Client: My target is a bacterial SnoaL-like domain-containing protein, and the site is a patch made mostly of helices and loops. The binder is an antibody Fv.

Target: MHIDAAAFSADWVRAWNEHDVDAVLEHFDDEVVFTSPVALKVAPQTGGVVRGKAALREYWTAALAGIPDLRFTVERVYQGIDTVVIAYRNQNGGLVSEVLRFNDAGLVVEGHGTYAPADTAS

Starting design: VH: QVQLVQSGAEVKKPGSSVKVSCKASGYTFTSHYIHWVRQAPGQGLEWMGIIYPKHGLTYYNQRFKGRVTITADESTSTAYMELSSLRSEDTAVYYCARKNKKLGAFDYWGQGTLVTVSS VL: DIVMTQTPLSLSVTPGQPASISCRSSQSLDNGFGKTNLHWYLQKPGQSPQLLIYKVSNRASGVPDRFSGSGSGTDFTLKISRVEAEDVGVYYCMQSYIPPVTFGQGTKLEIK

The predicted pose of the binder on its target:
Amino acid sequence: MHIDAAAFSADWVRAWNEHDVDAVLEHFDDEVVFTSPVALKVAPQTGGVVRGKAALREYWTAALAGIPDLRFTVERVYQGIDTVVIAYRNQNGGLVSEVLRFNDAGLVVEGHGTYAPADTAS
Amino acid sequence: QVQLVQSGAEVKKPGSSVKVSCKASGYTFTSHYIHWVRQAPGQGLEWMGIIYPKHGLTYYNQRFKGRVTITADESTSTAYMELSSLRSEDTAVYYCARKNKKLGAFDYWGQGTLVTVSS
Amino acid sequence: DIVMTQTPLSLSVTPGQPASISCRSSQSLDNGFGKTNLHWYLQKPGQSPQLLIYKVSNRASGVPDRFSGSGSGTDFTLKISRVEAEDVGVYYCMQSYIPPVTFGQGTKLEIK
């Protein structure tokens, strides 16, 4: 199935900027595996690997508790085979790439939040 | 002028529940997280949980797992915190507080609600 | 949970003299993910807490310039350059980045 990367990313960023975790999760499979360095900090029991939609909801809700000014600005969207990459700036100007792999039903089954090193930030 | 006005003091028996209200005014109620914090007599501050009223999104301190429920009513601009299975150590002043998105801190607090749990 | 440890727990100060309160976190609050969400509150006798300093060093609206905050990593300090009678109360540091939100145990400031 072909994923419309532009339409997906537009809804994804809208949902995140509204802090609507459930709207984000509508794109995700119940058995999704999501990884992020932020999960090491916010949900250290996961070891940075969040398994399942329920655990992902808990993780993202906790992250928003600590980042009430969360706001993403999309810079680029990449279309791959069953994969979309969303490159964006977070509320602090940090550069992030969200790597999302979809199953045949068009739901995210694997995701990775990846962060540019902050060594050039002031 | 932002204001958070809480319901009055309550006396409760062990094993019962209490529901404290926090009415907000002077800002768009759905635009900010509301936190609940309690303070036992002569003690420090203990965070209980949050709600984002726009979507009803909640997150609770695991210390209260299963006993705390936080809700919001957009039509009355009121947040609620319900604590069940009350014990004597739940005797405290309960505060609601607004988290300012830009500051990342609690810029306005309710006046506090004393809940006394005794037999 | 991040444990916030304040020192001293009690402080008795002659009016006009300086005061300093330390707050130490059990893990670094300085990481590559965002700004340091370390805040200071004052709870005056019989009142709700009020925000003094947000994000380490920024004074909240209406807070006199005799209050200042500093620090990084695990070590943070609140300073009052000249203590006044109205400064009496309990001072709390708070981290709000990694849930659960946690406070220091408080520092009671009294006037000699």

Consultant: The structures and binding effects I describe are computed, not measured, and may be mistaken. Numbering runs sequentially along each chain. Binder residues are marked heavy-chain or light-chain; all others are the target's.

Client: In the first trial, what is the expected effect of heavy-chain lysine 101 to leucine with light-chain isoleucine 98 to threonine?

Consultant: It is expected to diminish binding. Heavy-chain Lys101 originally rests against Pro68, and light-chain Ile98 against Lys41. The variant has no reliable placement on the target, so I cannot describe new contacts or blame either replacement.

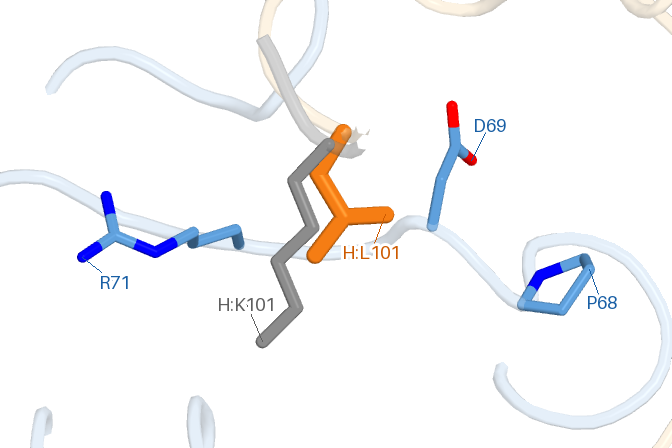
Heavy-chain lysine 101 to leucine near Pro68, Asp69 and Arg71, with the old binder overlaid on the new pose, old side chain gray, new one orange and target blue. Here and below, any dashes link polar atoms that lie close in one sampled model; the text follows the consensus of the predictions, so the two can differ.

Client: Would heavy-chain leucine 57 to alanine with light-chain serine 96 to threonine make binding worse or better?

Consultant: Worse, by prediction, with an uncertain pose. Heavy-chain Leu57 lies against Val21 and Thr61, while light-chain Ser96 only grazes Ala65 and Gly66. Alanine may give up useful nonpolar contact, though its effect isn't isolated.

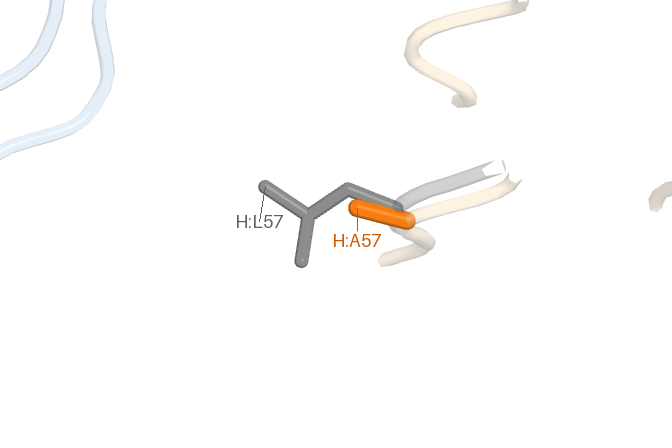
Heavy-chain leucine 57 to alanine, overlaid, with no target residue in drawing range.

Client: How does binding shift, if at all, with heavy-chain leucine 57 to phenylalanine alone?

Consultant: Predicted binding shifts downward, and no dependable pose emerges. Both side chains are hydrophobic, so I infer that the surface at Val21 and Thr61 suits leucine's shape better than a rigid ring.

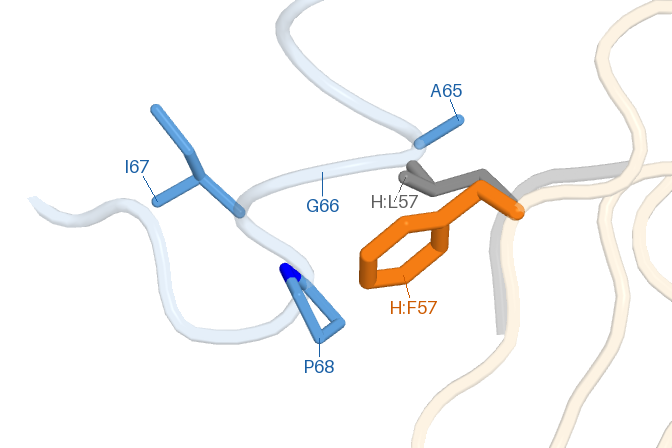
Heavy-chain leucine 57 to phenylalanine, overlaid, near Ala65, Gly66, Ile67 and Pro68.

Client: Imagine heavy-chain leucine 57 to tryptophan plus heavy-chain lysine 101 to tyrosine. How would affinity compare?

Consultant: Modelled affinity is lower than for the start, which remains the best design so far. Bulky rings may fit poorly where the original side chains meet Val21, Thr61 and Pro68, but the new arrangement is too uncertain to confirm that.

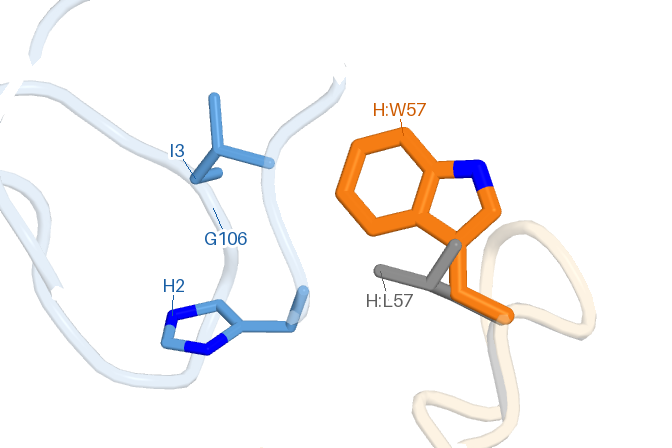
Heavy-chain leucine 57 to tryptophan, overlaid, near His2, Ile3 and Gly106.

Client: Which direction does affinity move with heavy-chain histidine 55 to serine and light-chain serine 96 to glycine?

Consultant: Upward, as computed, so both replacements carry forward. Heavy-chain His55 hydrogen-bonds to the backbone of Glu18; serine bonds to that of His19 instead and still touches Asp20. Light-chain Gly96, like its predecessor, only brushes Ala65 and Gly66.

Elsewhere, heavy-chain Lys54 now meets Glu18, heavy-chain Tyr59 hydrogen-bonds to Glu58, and light-chain Pro99 reaches Ala65. Smaller residues may let the loops settle closer, although neither earns the credit alone.

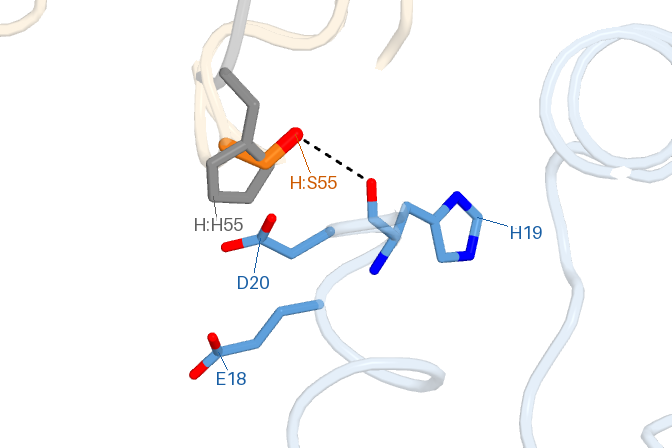
Heavy-chain histidine 55 to serine beside Glu18, His19 and Asp20.

Client: Does heavy-chain lysine 99 to tyrosine with heavy-chain lysine 101 to valine retain, exceed or fall short of the binding of the best design so far?

Consultant: It roughly retains the predicted binding, and neither replacement is kept. The tyrosine stays against Pro68 but lacks lysine's hydrogen bond to the Ala65 backbone. The valine keeps Asp69 and lets go of Pro68.

Other heavy-chain residues gain packing on His19, Leu64 and Ala65, while heavy-chain Tyr59 loses Glu58 and light-chain Phe33 loses Val38. These changes plausibly cancel.

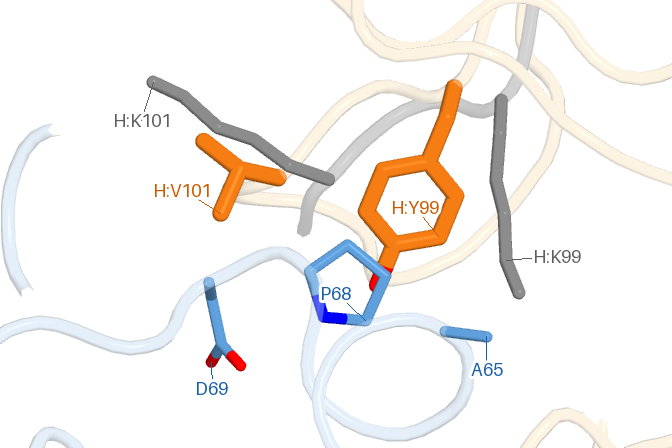
Heavy-chain lysine 99 to tyrosine and lysine 101 to valine beside Ala65, Pro68 and Asp69.

Client: What should I expect from heavy-chain tyrosine 33 to threonine?

Consultant: It is expected to diminish binding greatly, leaving no trustworthy pose. The tyrosine hydrogen-bonds to His19 and leans on Pro68. Threonine also has a hydroxyl, but is probably too short to bridge the two.

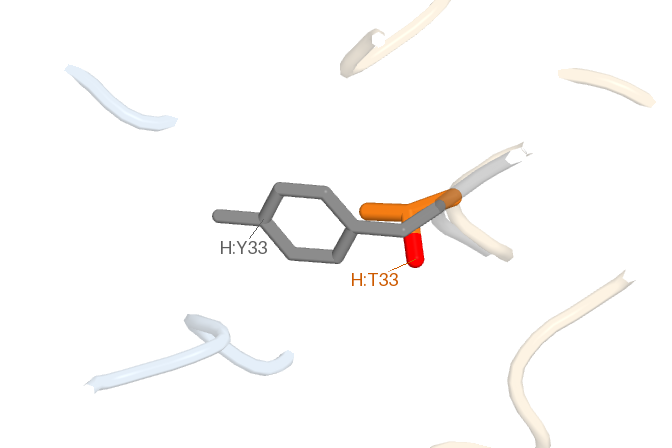
Heavy-chain tyrosine 33 to threonine, overlaid, with no target residue in drawing range.

Client: Would heavy-chain tyrosine 33 to glycine with heavy-chain lysine 99 to tryptophan be better or worse?

Consultant: Far worse in predicted binding, with the placement unresolved. Both original residues touch Pro68, and they supply hydrogen bonds to His19 and the Ala65 backbone. Given the previous trial, removing the tyrosine could be explanation enough.

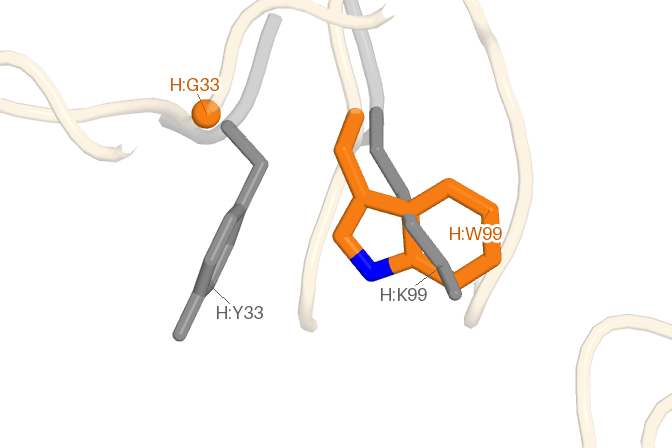
Heavy-chain tyrosine 33 to glycine and lysine 99 to tryptophan, overlaid, with no target residue in drawing range.

Client: How does binding shift with light-chain aspartate 30 to lysine?

Consultant: It shifts sharply downward in the prediction. The aspartate only skims Lys41 and the new pose is unreliable, so contacts don't explain the drop. Losing a negative charge near that positive target residue is one possible cause.

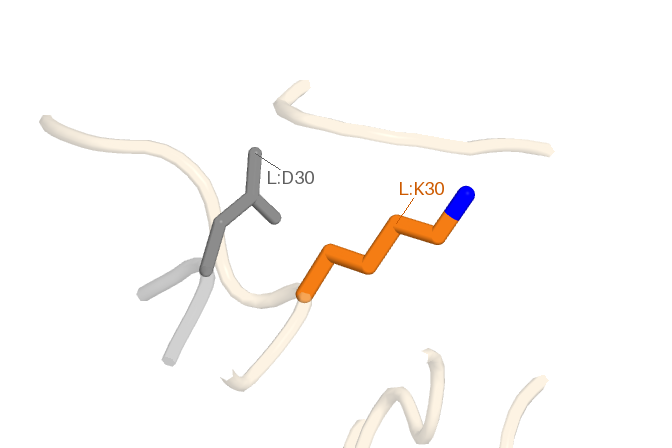
Light-chain aspartate 30 to lysine, with no target residue in drawing range.

Client: Picture heavy-chain glycine 104 to aspartate with light-chain aspartate 30 to leucine. How does affinity compare?

Consultant: Computed affinity is far lower than for the best design so far, with no settled pose. The glycine sits at the edge of Pro68, where a side chain might crowd, and the negative charge near Lys41 disappears again. Either could matter.

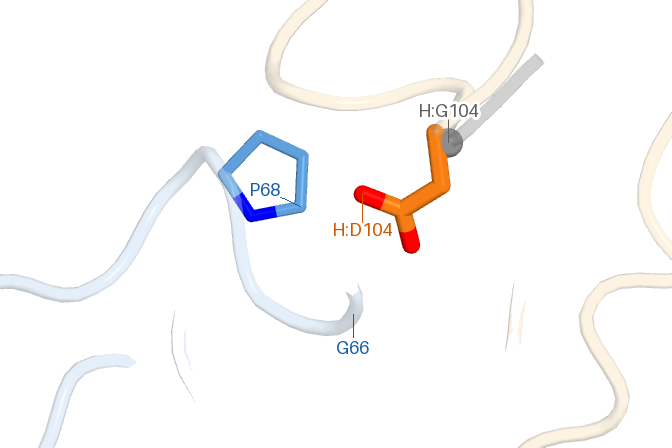
Heavy-chain glycine 104 to aspartate beside Gly66 and Pro68.

Client: Which way does affinity move with heavy-chain tyrosine 52 to alanine and light-chain glycine 96 to asparagine?

Consultant: Steeply downward, as modelled. Alanine removes a ring that lies against His19, while asparagine adds bulk near Ala65 and Gly66. Both are plausible causes, but the variant's own contacts cannot be assigned.

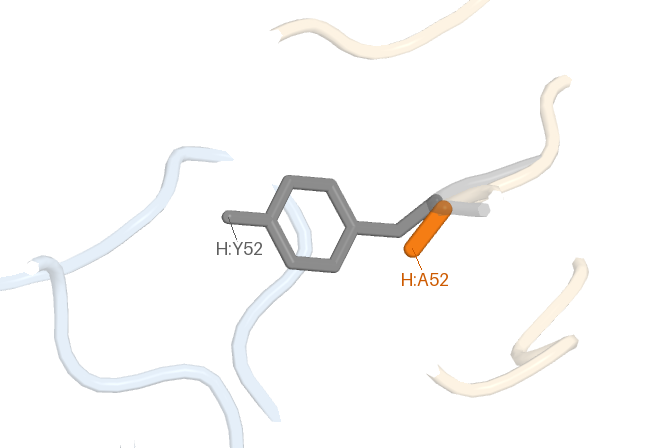
Heavy-chain tyrosine 52 to alanine, overlaid, with no target residue in drawing range.

Client: Does light-chain tyrosine 97 to phenylalanine match, exceed or fall short of the best design so far?

Consultant: It exceeds it in predicted binding and is kept. Either ring rests against Lys41, so the hydroxyl appears dispensable. Light-chain Phe33 meanwhile loses touch with Tyr115, and the contacts don't account for the gain.

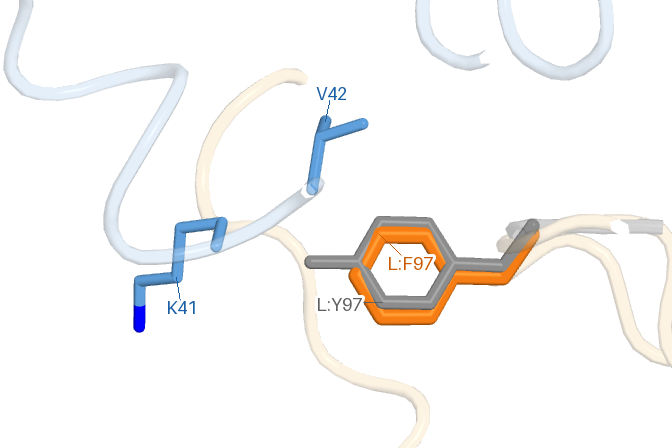
Light-chain tyrosine 97 to phenylalanine beside Lys41 and Val42.

Client: What is the expected effect of heavy-chain tyrosine 59 to leucine with light-chain asparagine 31 to aspartate?

Consultant: It is expected to enhance binding greatly, and both carry forward. The leucine keeps Thr61 but gives up tyrosine's packing and hydrogen bond with Glu58. The aspartate, like asparagine, hardly reaches Lys41, though their opposite charges may attract.

Light-chain Phe33 regains Tyr115, and its backbone hydrogen bond to Asn92 gives way to one from light-chain Lys35. Light-chain Asn37 loses its bond to the Gly66 backbone. I cannot divide the credit between the replacements.

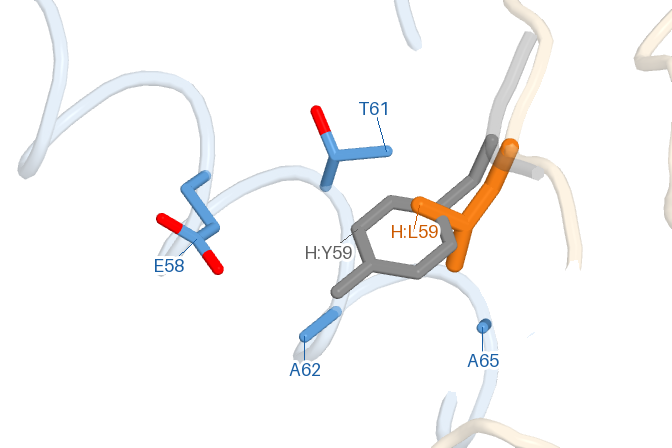
Heavy-chain tyrosine 59 to leucine beside Glu58, Thr61, Ala62 and Ala65.

Client: Would light-chain phenylalanine 33 to asparagine with light-chain proline 99 to leucine make binding worse or better?

Consultant: Much worse, by prediction, so neither is kept. The phenylalanine covers Val38 and Tyr115, whereas asparagine merely grazes Asn92. The leucine preserves proline's contacts with Ala62 and Ala65.

Contacts appear elsewhere with Leu64 and Lys41, while some packing on Glu18 and His19 goes. The missing hydrophobic ring is a likely cause, but losing proline's rigidity may contribute.

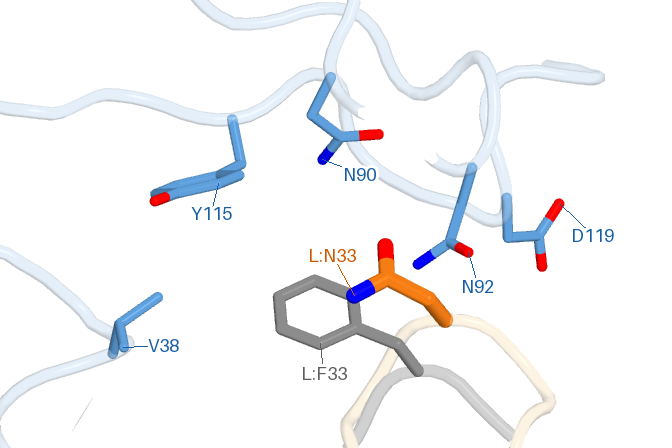
Light-chain phenylalanine 33 to asparagine beside Val38, Asn90, Asn92, Tyr115 and Asp119.

Client: Which design ranks best overall?

Consultant: The one combining heavy-chain Ser55 and Leu59 with light-chain Asp31, Gly96 and Phe97. Its predicted binding is far better than the start's, and its interface is modelled with confidence.

Final design: VH: QVQLVQSGAEVKKPGSSVKVSCKASGYTFTSHYIHWVRQAPGQGLEWMGIIYPKSGLTLYNQRFKGRVTITADESTSTAYMELSSLRSEDTAVYYCARKNKKLGAFDYWGQGTLVTVSS VL: DIVMTQTPLSLSVTPGQPASISCRSSQSLDDGFGKTNLHWYLQKPGQSPQLLIYKVSNRASGVPDRFSGSGSGTDFTLKISRVEAEDVGVYYCMQGFIPPVTFGQGTKLEIK

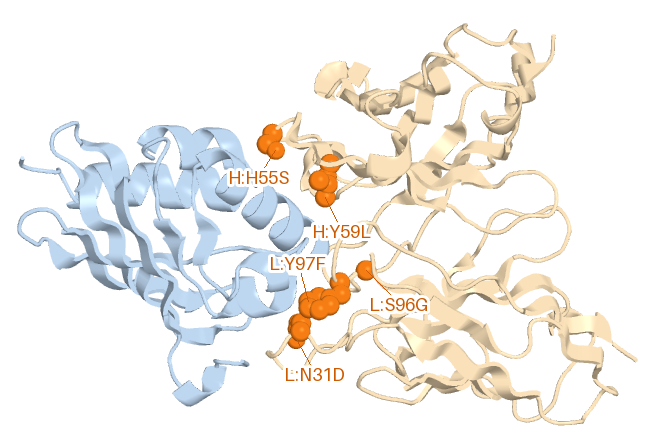
The whole final complex, with the target pale blue, the binder pale orange and side chains that differ from the start as orange spheres.

Client: What does this target want from a binder?

Consultant: The predictions favor aromatic anchors: heavy-chain Tyr33 spanning His19 and Pro68 and, on evidence from paired replacements, heavy-chain Tyr52 against Glu18 and His19 and light-chain Phe33 over Val38 and Tyr115. Around Thr61 they favor medium aliphatic side chains, heavy-chain Leu57 and Leu59. Near Lys41 they favor light-chain Phe97 and the acidic light-chain Asp30 and Asp31. Small residues suit heavy-chain position 55 and light-chain position 96, although these, like heavy-chain Leu59 and light-chain Asp31, are supported only as a pair.

They argue against shrinking the anchors, putting a ring at heavy-chain position 57, or placing a positive charge at light-chain position 30.